# Fitting an antibody to the strands and loops of plastocyanin

A surface that mixes charged side chains, hydrophobic groups and exposed backbone poses an awkward problem: a binder must displace water while giving each buried polar group a new partner. Plastocyanin from Sulfitobacter presented such a surface to an antibody Fv. All structures and binding outcomes described here came from computation, and none was measured.

Target sequence: MLSKFFLRAATTAAALTCIAGSASAETYRIIMLDYTFFPEISFVQPGDVVIFDNASGQSRDIKADDESWEVRDIGAGTEKSLTIVEGMPNKFISVVPSAGDPAADENGNIQVVGTLNFSVQN

Starting Fv: VH: QVQLQQSGAELVKPGASVKLSCKASGYLFIFSSMQWVKQRPGQGLEWIGEIYPYYRETNYNQKFKGKATLTVDTSSSTAYMQLSSLTSEDSAVYYCANLRSKRNYWGQGTTLTVSS VL: DVVMTQTPLSLPVSLGDQASISCRSSQSLLNNEGFNILHWYLQKPGQSPKLLIYKVSNRYSGVPDRFSGSGSGTDFTLKISRVEAEDLGVYFCSQDVQRPYTFGGGTKLEIK

A model of the two together, with the target as the first chain:
């Protein structure tokens, strides 16, 4: 009589184990256009991977707003990934030469801004 | 607060190899380049190269290709530089550094003496 | 390689004097962002270099306002309006616009 109850416990434990793999890291793509990121806001958590996909015509760099991290030398038509970790700031920047554009700064550049949003659903 | 803690002084014989270490704390080690700089007594500073730990991408000053090898252990936030085939010309103080615009951190330096 | 040439190699001063150090580069230090990527360091005996001025004219945190930097393109200057004893040591300019990154040969600021 008691031996039948042990088989039920083993089945329940196996089902819970399968869910963990599907809820782990997510991969997000950010397309680097000449004057914007698409999307401009990415909702991420630590452990997620972001792919910076350079669809502009030139090599690009990306840096955190506070310069705490960078992704350099993203060649035209290429991509680089970044694993998101705890402590990363919300904003990142790529600087684009754009002489003659009214939005350009005093050096003829546009700062293209993107956002990492670390919101947690509860 | 950022700290770059380098390994202690080394006294080695010509022809040997040595591996210098630089332990980083207080910043995102894997997402910022670590640079290495040589200073011989009474001489200027020479940039050896850099490593970007996340990608394990290295850029060497051509003068130091074949002499220096840069590696990292990301789990311990430690950068390494191996110097091979040592000669008296390799006797110097070696610094690890993070020299990006708003970020400027230097290790305390490691003195290497190559003596027969 | 970008060659960085500092003058003078030695600069003897009396305390309270004005000091001026020149750094010239073999190529423009203007980067793709429109900034001249020229930095100044002070190294005191037995110490690692310490940043004084970044991007030509920006004083690093805690650097006294008697230090100022100027210049553009290939010609740069560090000035100390009134030299104090704590300012003695070797000054280096540097560039990190183009690999390999390079340093000037140094200027020793010392008492007459």
């Amino acid at each position: 009589m008691l031996s039948k109850f042990f088989l039920r416990a083993a089945t329940t434990a196996a089902a819970l184990t399968c869910i963990a793999g599907s809820a782990s890291a997510e991969t997000y793509r950010i397309i680097m256009l000449d004057y914007t990121f698409f999307p401009e806001i990415s909702f991420v958590q630590p452990g997620d991977v972001v792919i910076f996909d350079n669809a502009s015509g030139q090599s690009r760099d990306i840096k955190a707003d506070d310069e705490s991290w960078e992704v350099r030398d993203i060649g035209a038509g290429t991509e680089k990934s970044l694993t998101i970790v705890e402590g990363m700031p919300n904003k990142f920047i790529s600087v684009v030469p754009s002489a003659g554009d009214p939005a350009a700064d005093e050096n003829g550049n546009i700062q293209v801004v993107g956002t990492l949003n670390f919101s947690v659903q509860n | 607060q950022v700290q770059l803690q380098q390994s202690g002084a080394e006294l080695v014989k010509p022809g040997a190899s040595v591996k210098l270490s630089c332990k980083a704390s207080g910043y995102l080690f894997i997402f910022s380049s670590m640079q290495w700089v040589k200073q011989r007594p009474g001489q200027g500073l020479e940039w050896i190269g850099e490593i970007y730990p996340y990608y394990r991408e290295t850029n060497y000053n051509q003068k130091f290709k074949g002499k220096a090898t840069l590696t990292v252990d990301t789990s311990s936030s430690t950068a390494y530089m191996q110097l091979s085939s040592l000669t008296s010309e390799d006797s110097a103080v070696y610094y690890c550094a993070n020299l990006r615009s708003k970020r400027n951190y230097w290790g305390q330096g490691t003195t290497l003496t190559v003596s027969s | 390689d970008v060659v960085m040439t500092q003058t003078p190699l030695s600069l003897p001063v009396s305390l309270g004097d004005q000091a001026s150090i020149s750094c010239r580069s073999s190529q423009s230090l203007l980067n793709n962002e429109g900034f001249n990527i020229l930095h100044w360091y002070l190294q005191k005996p037995g110490q690692s270099p310490k940043l004084l001025i970044y991007k030509v004219s920006n004083r690093y945190s805690g650097v006294p306002d008697r230090f100022s930097g100027s210049g553009s393109g290939t010609d740069f200057t560090l000035k100390i309006s009134r030299v104090e004893a704590e300012d003695l040591g070797v000054y280096f300019c540097s560039q990190d616009v183009q690999r390999p990154y390079t340093f000037g040969g140094g200027t020793k600021l010392e008492i007459k």

Residues are numbered sequentially along each chain, not by an antibody convention. Each step made replacements in the working design, the best so far, and was judged against it.

## The heavy-chain loops and their light-chain neighbours

Step 1 checked heavy-chain Y55D in silico, and it looked like a downgrade. The replacement exchanged an aromatic ring in CDR-H2 for a short, negatively charged side chain. Neither the starting Fv nor the variant could be placed reliably on the target, so contacts offered no explanation. Tyr55 stayed.

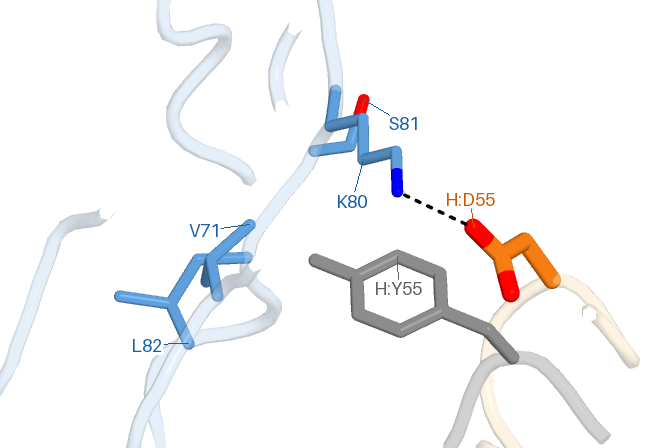
Heavy-chain Y55D, with the old side chain in gray, the new one in orange, and target Val71, Lys80, Ser81 and Leu82 in blue. Dashes in these pictures mark polar contacts in a single prediction; the text goes by what most predictions agree on, which may be fewer bonds.

In step 2, the predicted affinity of the heavy-chain F31E and Y55D variant declined relative to the working design. CDR-H1 and CDR-H2 each traded a ring for a carboxylate, which is costly to bury, but the binding geometry remained uncertain. Both replacements were dropped.

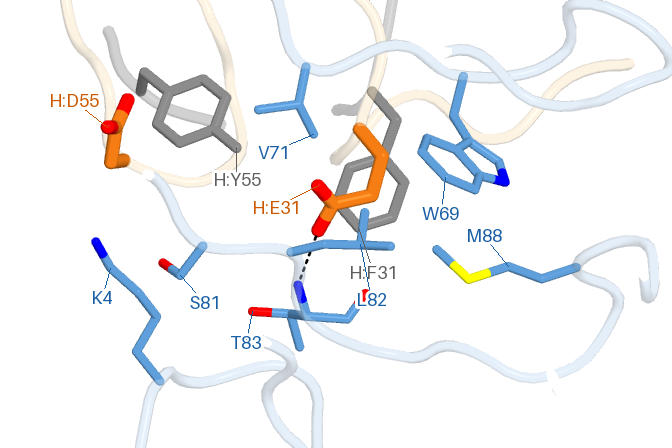
Heavy-chain F31E and Y55D, shown with target residues including Trp69, Val71, Leu82 and Met88.

Step 3 made heavy-chain L28Y, S32T and E57W together with light-chain G34L, and the computed outcome was a decline in binding. Every replacement added bulk, although without a trustworthy pose there was no evidence of a particular clash. None was kept.

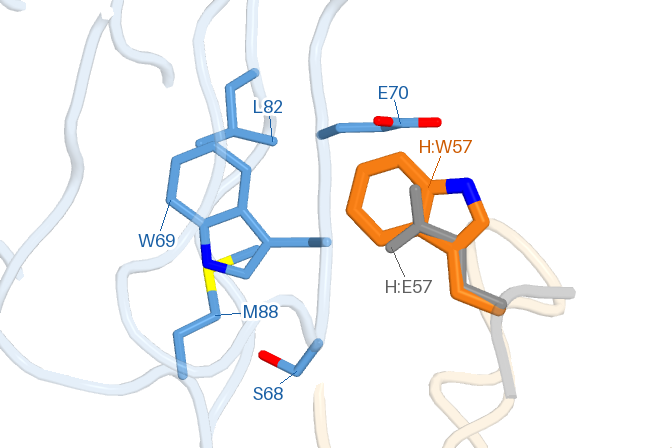
Heavy-chain E57W, with the old binder laid onto the new pose and target Ser68, Trp69, Glu70, Leu82 and Met88 drawn.

Introducing heavy-chain F31Y, Y52Q and Y55W with light-chain E33N in step 4 decreased predicted affinity. Two aromatic side chains grew, while another ring and an acid became amides. Again no dependable contacts emerged, and the starting Fv remained the working design.

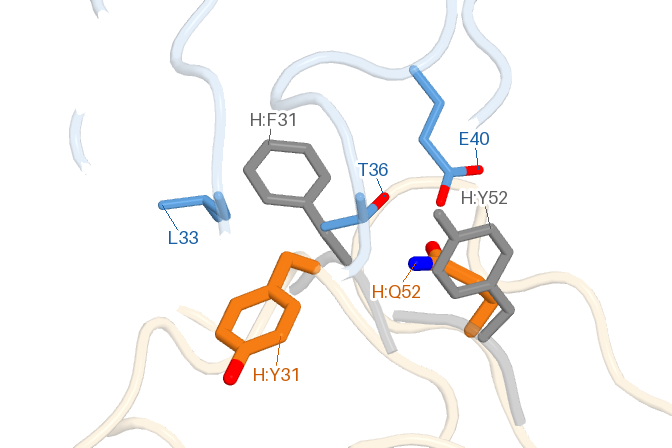
Heavy-chain F31Y and Y52Q, with the old binder laid onto the new pose and target Leu33, Thr36 and Glu40 drawn.

## Around target Glu70 and Arg72

The takeaway for step 5, heavy-chain S33Y and R103Q, was that predicted binding improved. The complex now had a well-defined pose. In CDR-H1, Tyr33 lay against target Glu70 and Arg72 and hydrogen-bonded to the arginine. Tyrosine suits such neighbours because its ring can cover their hydrocarbon stems while its hydroxyl engages a polar tip.

Heavy-chain Gln103, in CDR-H3, made no persistent target contact. Tyr33 therefore offered the more visible explanation, but removing the binder's arginine could also have mattered. Both replacements entered the working design.

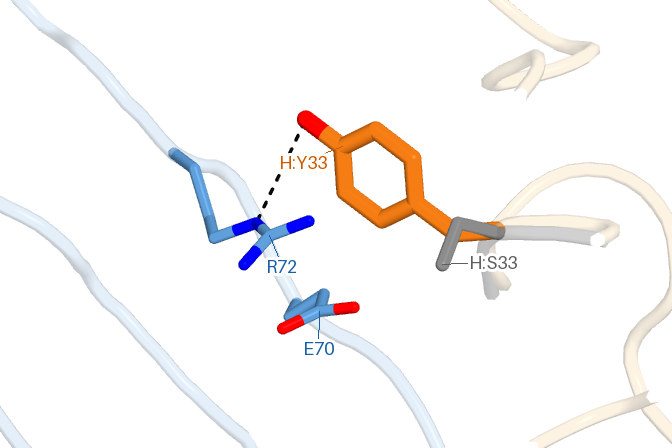
Heavy-chain S33Y beside target Glu70 and Arg72.

Following heavy-chain F31H and light-chain R99Y in step 6, the Fv was predicted to bind more weakly. Heavy-chain Phe31 had nestled against a hydrophobic patch of target Trp69, Leu82, Val85 and Met88, with its backbone hydrogen-bonded to that of target Glu70. Light-chain Arg99, in CDR-L3, had sat near the similarly charged target Arg72.

The variant lost its reliable pose despite removing that possible repulsion. The smaller, more polar histidine may have covered the patch too poorly in this background, although the pair could not be disentangled. Neither replacement was kept at this step.

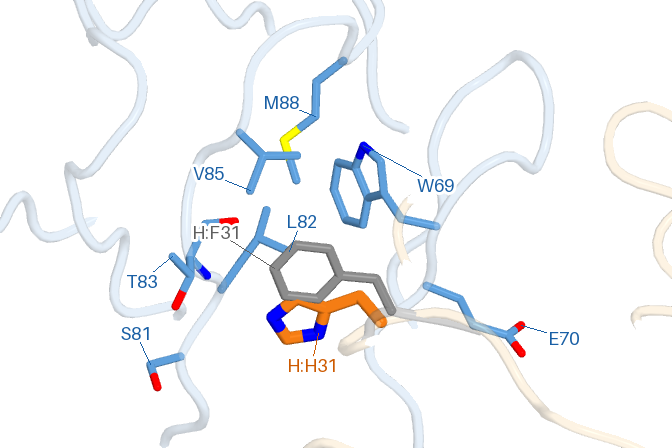
Heavy-chain F31H among target residues including Trp69, Glu70, Leu82, Val85 and Met88.

## The light-chain rim and the hydrophobic patch

Checked in silico in step 7, light-chain F35Y looked like a wash. Phe35, in CDR-L1, had no lasting contact with the target, and the tyrosine only grazed target Asp105 and Asn107. An added hydroxyl at the rim probably remained largely in water. The working design was unchanged.

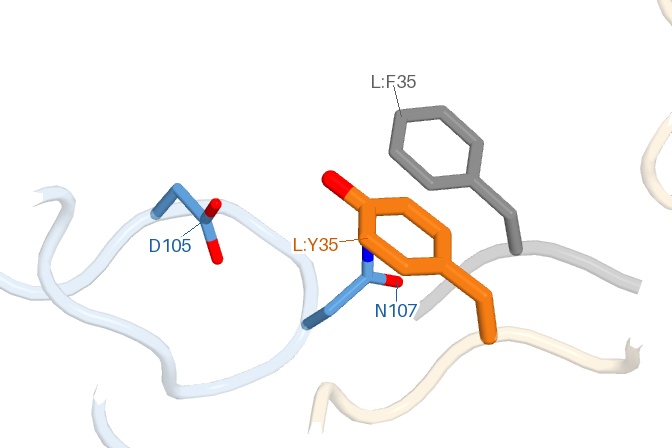
Light-chain F35Y with target Asp105 and Asn107.

In step 8, the variant carrying heavy-chain F31E, S32N and Y55S and light-chain N32D fell far below the working design in computed affinity. Besides Phe31 on the hydrophobic patch, the heavy chain gave up Tyr55, which had rested on target Val71, Lys80 and Ser81 and hydrogen-bonded to the Ser81 backbone. Heavy-chain Ser32 had brushed target Ser68, while light-chain Asn32 had bonded through its backbone to target Asn109.

No credible pose remained. Placing a carboxylate at the hydrophobic patch was one plausible cost among several, and the set was discarded.

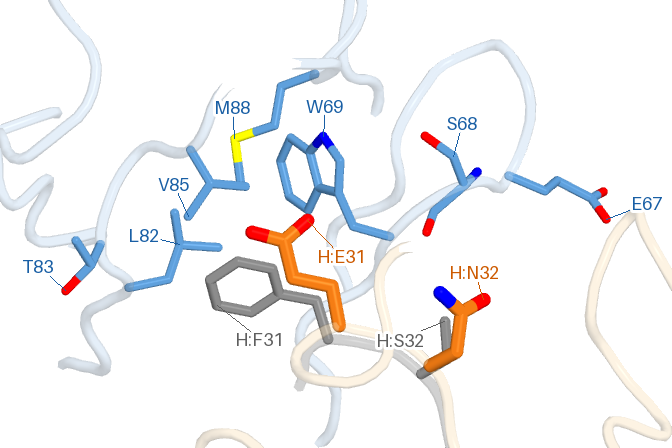
Heavy-chain F31E and S32N, with the variant laid onto the earlier design's pose near target Ser68, Trp69, Leu82 and Met88.

## Along the target's strands

Step 9 made heavy-chain M34L, Y52Q and Y55W with light-chain Y60A, and the modelled outcome was a steep decline. Heavy-chain Met34 and light-chain Tyr60 had not steadily touched the target. Heavy-chain Tyr52, however, had leaned on target Glu70 and hydrogen-bonded to its backbone, much as heavy-chain Tyr55 had at target Ser81.

Glutamine and tryptophan can both donate hydrogen bonds, but their reach and shape differ from tyrosine's. That mismatch may have contributed, though the variant's placement was too uncertain to tell. It was set aside.

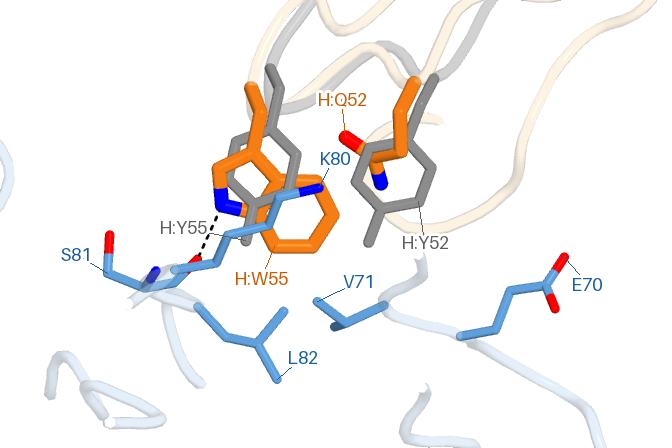
Heavy-chain Y55W and Y52Q with target Glu70, Val71, Lys80, Ser81 and Leu82.

Introducing heavy-chain Y33R and Y54F with light-chain N32M and G34R in step 10 sharply decreased predicted affinity. Y33R put a positive charge where the ring had met target Arg72. Heavy-chain Tyr54 had contacted target Leu82 and Thr83, hydrogen-bonding to the latter's backbone and side chain, and phenylalanine lacked the hydroxyl for this. Light-chain Asn32 had bonded to target Asn109, and light-chain Gly34 had skimmed target Asn107 and Asn109.

Repulsion and lost hydrogen bonds were reasonable suspects, but no clear pose survived to separate them. Nothing was carried forward.

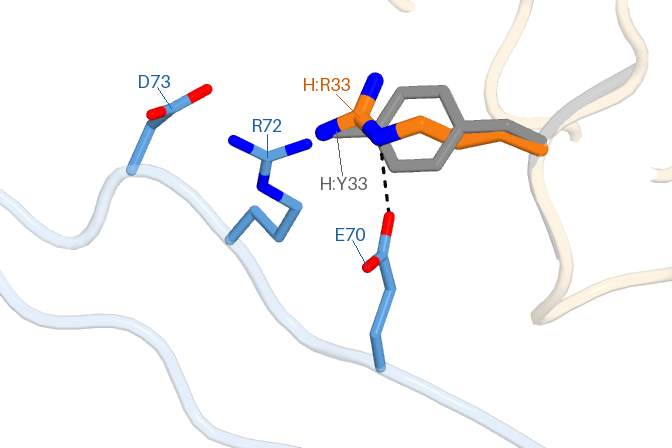
Heavy-chain Y33R with target Glu70, Arg72 and Asp73.

For step 11, heavy-chain Y54Q and E57D with light-chain G34L and Y101Q, the takeaway was that modelled binding deteriorated greatly. Heavy-chain Tyr54 and light-chain Gly34 were again replaced. Heavy-chain Glu57 had formed a salt bridge with target Lys80, despite lying near target Asp73, and light-chain Tyr101 had hydrogen-bonded to target Arg72. Shorter side chains might have failed to reach these partners, but the new contacts were unresolved. The working design stood.

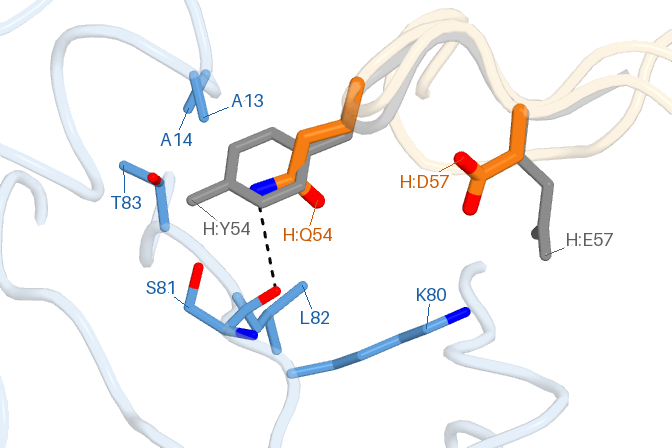
Heavy-chain Y54Q and E57D with target residues including Lys80, Ser81, Leu82 and Thr83.

## CDR-H1 beside target Trp69

Following heavy-chain F31H and light-chain N32R in step 12, the Fv was expected to bind more weakly. The replacements altered both the ring on the hydrophobic patch and the residue whose backbone had met target Asn109. The variant settled into no convincing pose, leaving the cause open, and was dropped.

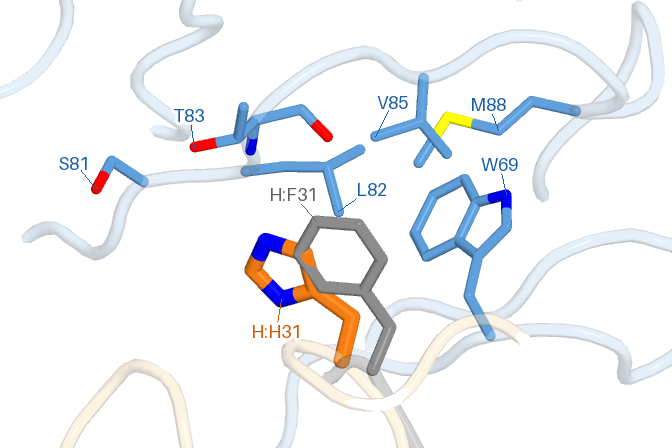
Heavy-chain F31H with target Trp69, Ser81, Leu82, Thr83, Val85 and Met88.

Step 13 checked heavy-chain F31H and Y55N with light-chain F35Y and R99Y in silico, and the combination looked like an upgrade. Heavy-chain His31 covered less of the patch than phenylalanine had, touching target Leu82, but it preserved the backbone pairing with target Glu70 and added a hydrogen bond to the target Thr83 backbone. Light-chain Tyr99 hydrogen-bonded to target Arg72, replacing an encounter between like charges.

Heavy-chain Asn55 gave up the tyrosine's contacts, and light-chain position 35 still had no steady partner. Elsewhere, heavy-chain Leu28 gained contact with target Met88, while heavy-chain Tyr54 lost its packing against target Leu82 and its hydrogen bonds to Thr83.

This variant differed from that of step 6 only by Y55N and F35Y, so one or both changed how the F31H and R99Y pair fared. Perhaps the smaller Asn55 let the loops reseat in this background. All four replacements joined the working design.

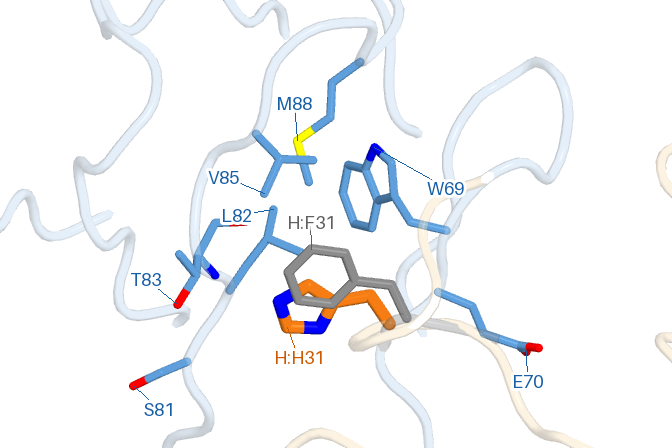
Heavy-chain F31H with target residues including Trp69, Glu70, Leu82 and Thr83.

In step 14, the heavy-chain L28I variant's computed affinity improved greatly over the working design. Isoleucine lay against target Ser68, Trp69, Val85 and Met88, just as leucine had, so the contacts alone did not explain the gain. Its branch sits closer to the backbone, which may have steadied CDR-H1 or fitted the patch more closely. The replacement was kept.

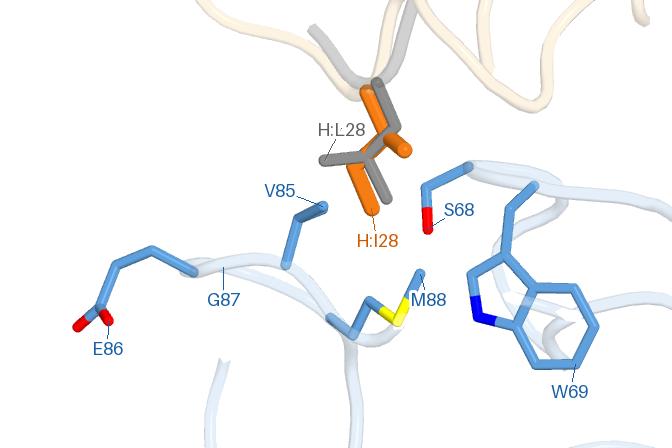
Heavy-chain L28I with target residues including Ser68, Trp69, Val85 and Met88.

## The whole interface

The step 14 design was the best overall, with predicted binding far better than the start. It carried heavy-chain L28I, F31H, S33Y, Y55N and R103Q, plus light-chain F35Y and R99Y.

Final Fv: VH: QVQLQQSGAELVKPGASVKLSCKASGYIFIHSYMQWVKQRPGQGLEWIGEIYPYNRETNYNQKFKGKATLTVDTSSSTAYMQLSSLTSEDSAVYYCANLRSKQNYWGQGTTLTVSS VL: DVVMTQTPLSLPVSLGDQASISCRSSQSLLNNEGYNILHWYLQKPGQSPKLLIYKVSNRYSGVPDRFSGSGSGTDFTLKISRVEAEDLGVYFCSQDVQYPYTFGGGTKLEIK

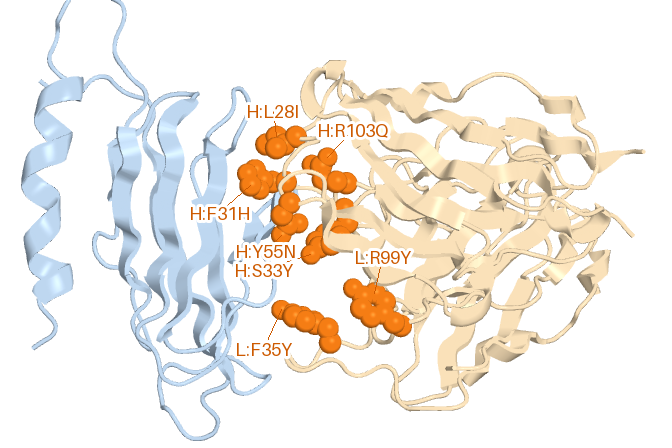
The whole final complex, with the target pale blue, the binder pale orange and side chains that differ from the start as orange spheres.

The predictions favored hydrophobic cover for the target's Trp69 patch, most clearly from isoleucine at heavy-chain position 28. Beside it, they favored rings that also engaged target backbone: heavy-chain His31, given its accompanying replacements, and heavy-chain Tyr52. Around target Arg72, the preferred design offered packing from heavy-chain Tyr33, a salt bridge from heavy-chain Glu50 and a hydrogen bond from light-chain Tyr99.

Complementary polar groups completed the modelled interface. Heavy-chain Arg100 paired with target Glu70, light-chain Lys55 with target Glu67, and light-chain Glu33 with target Lys63. Heavy-chain Ser101, Lys102 and Gln103 hydrogen-bonded along the target's acidic loop from Asp65 to Glu67.

The predictions disfavored variants with acids at heavy-chain positions 31 or 55, arginine at heavy-chain position 33, or loss of heavy-chain Tyr52 or Tyr54. Most of those warnings came from grouped replacements, so they applied most firmly to the combinations tried.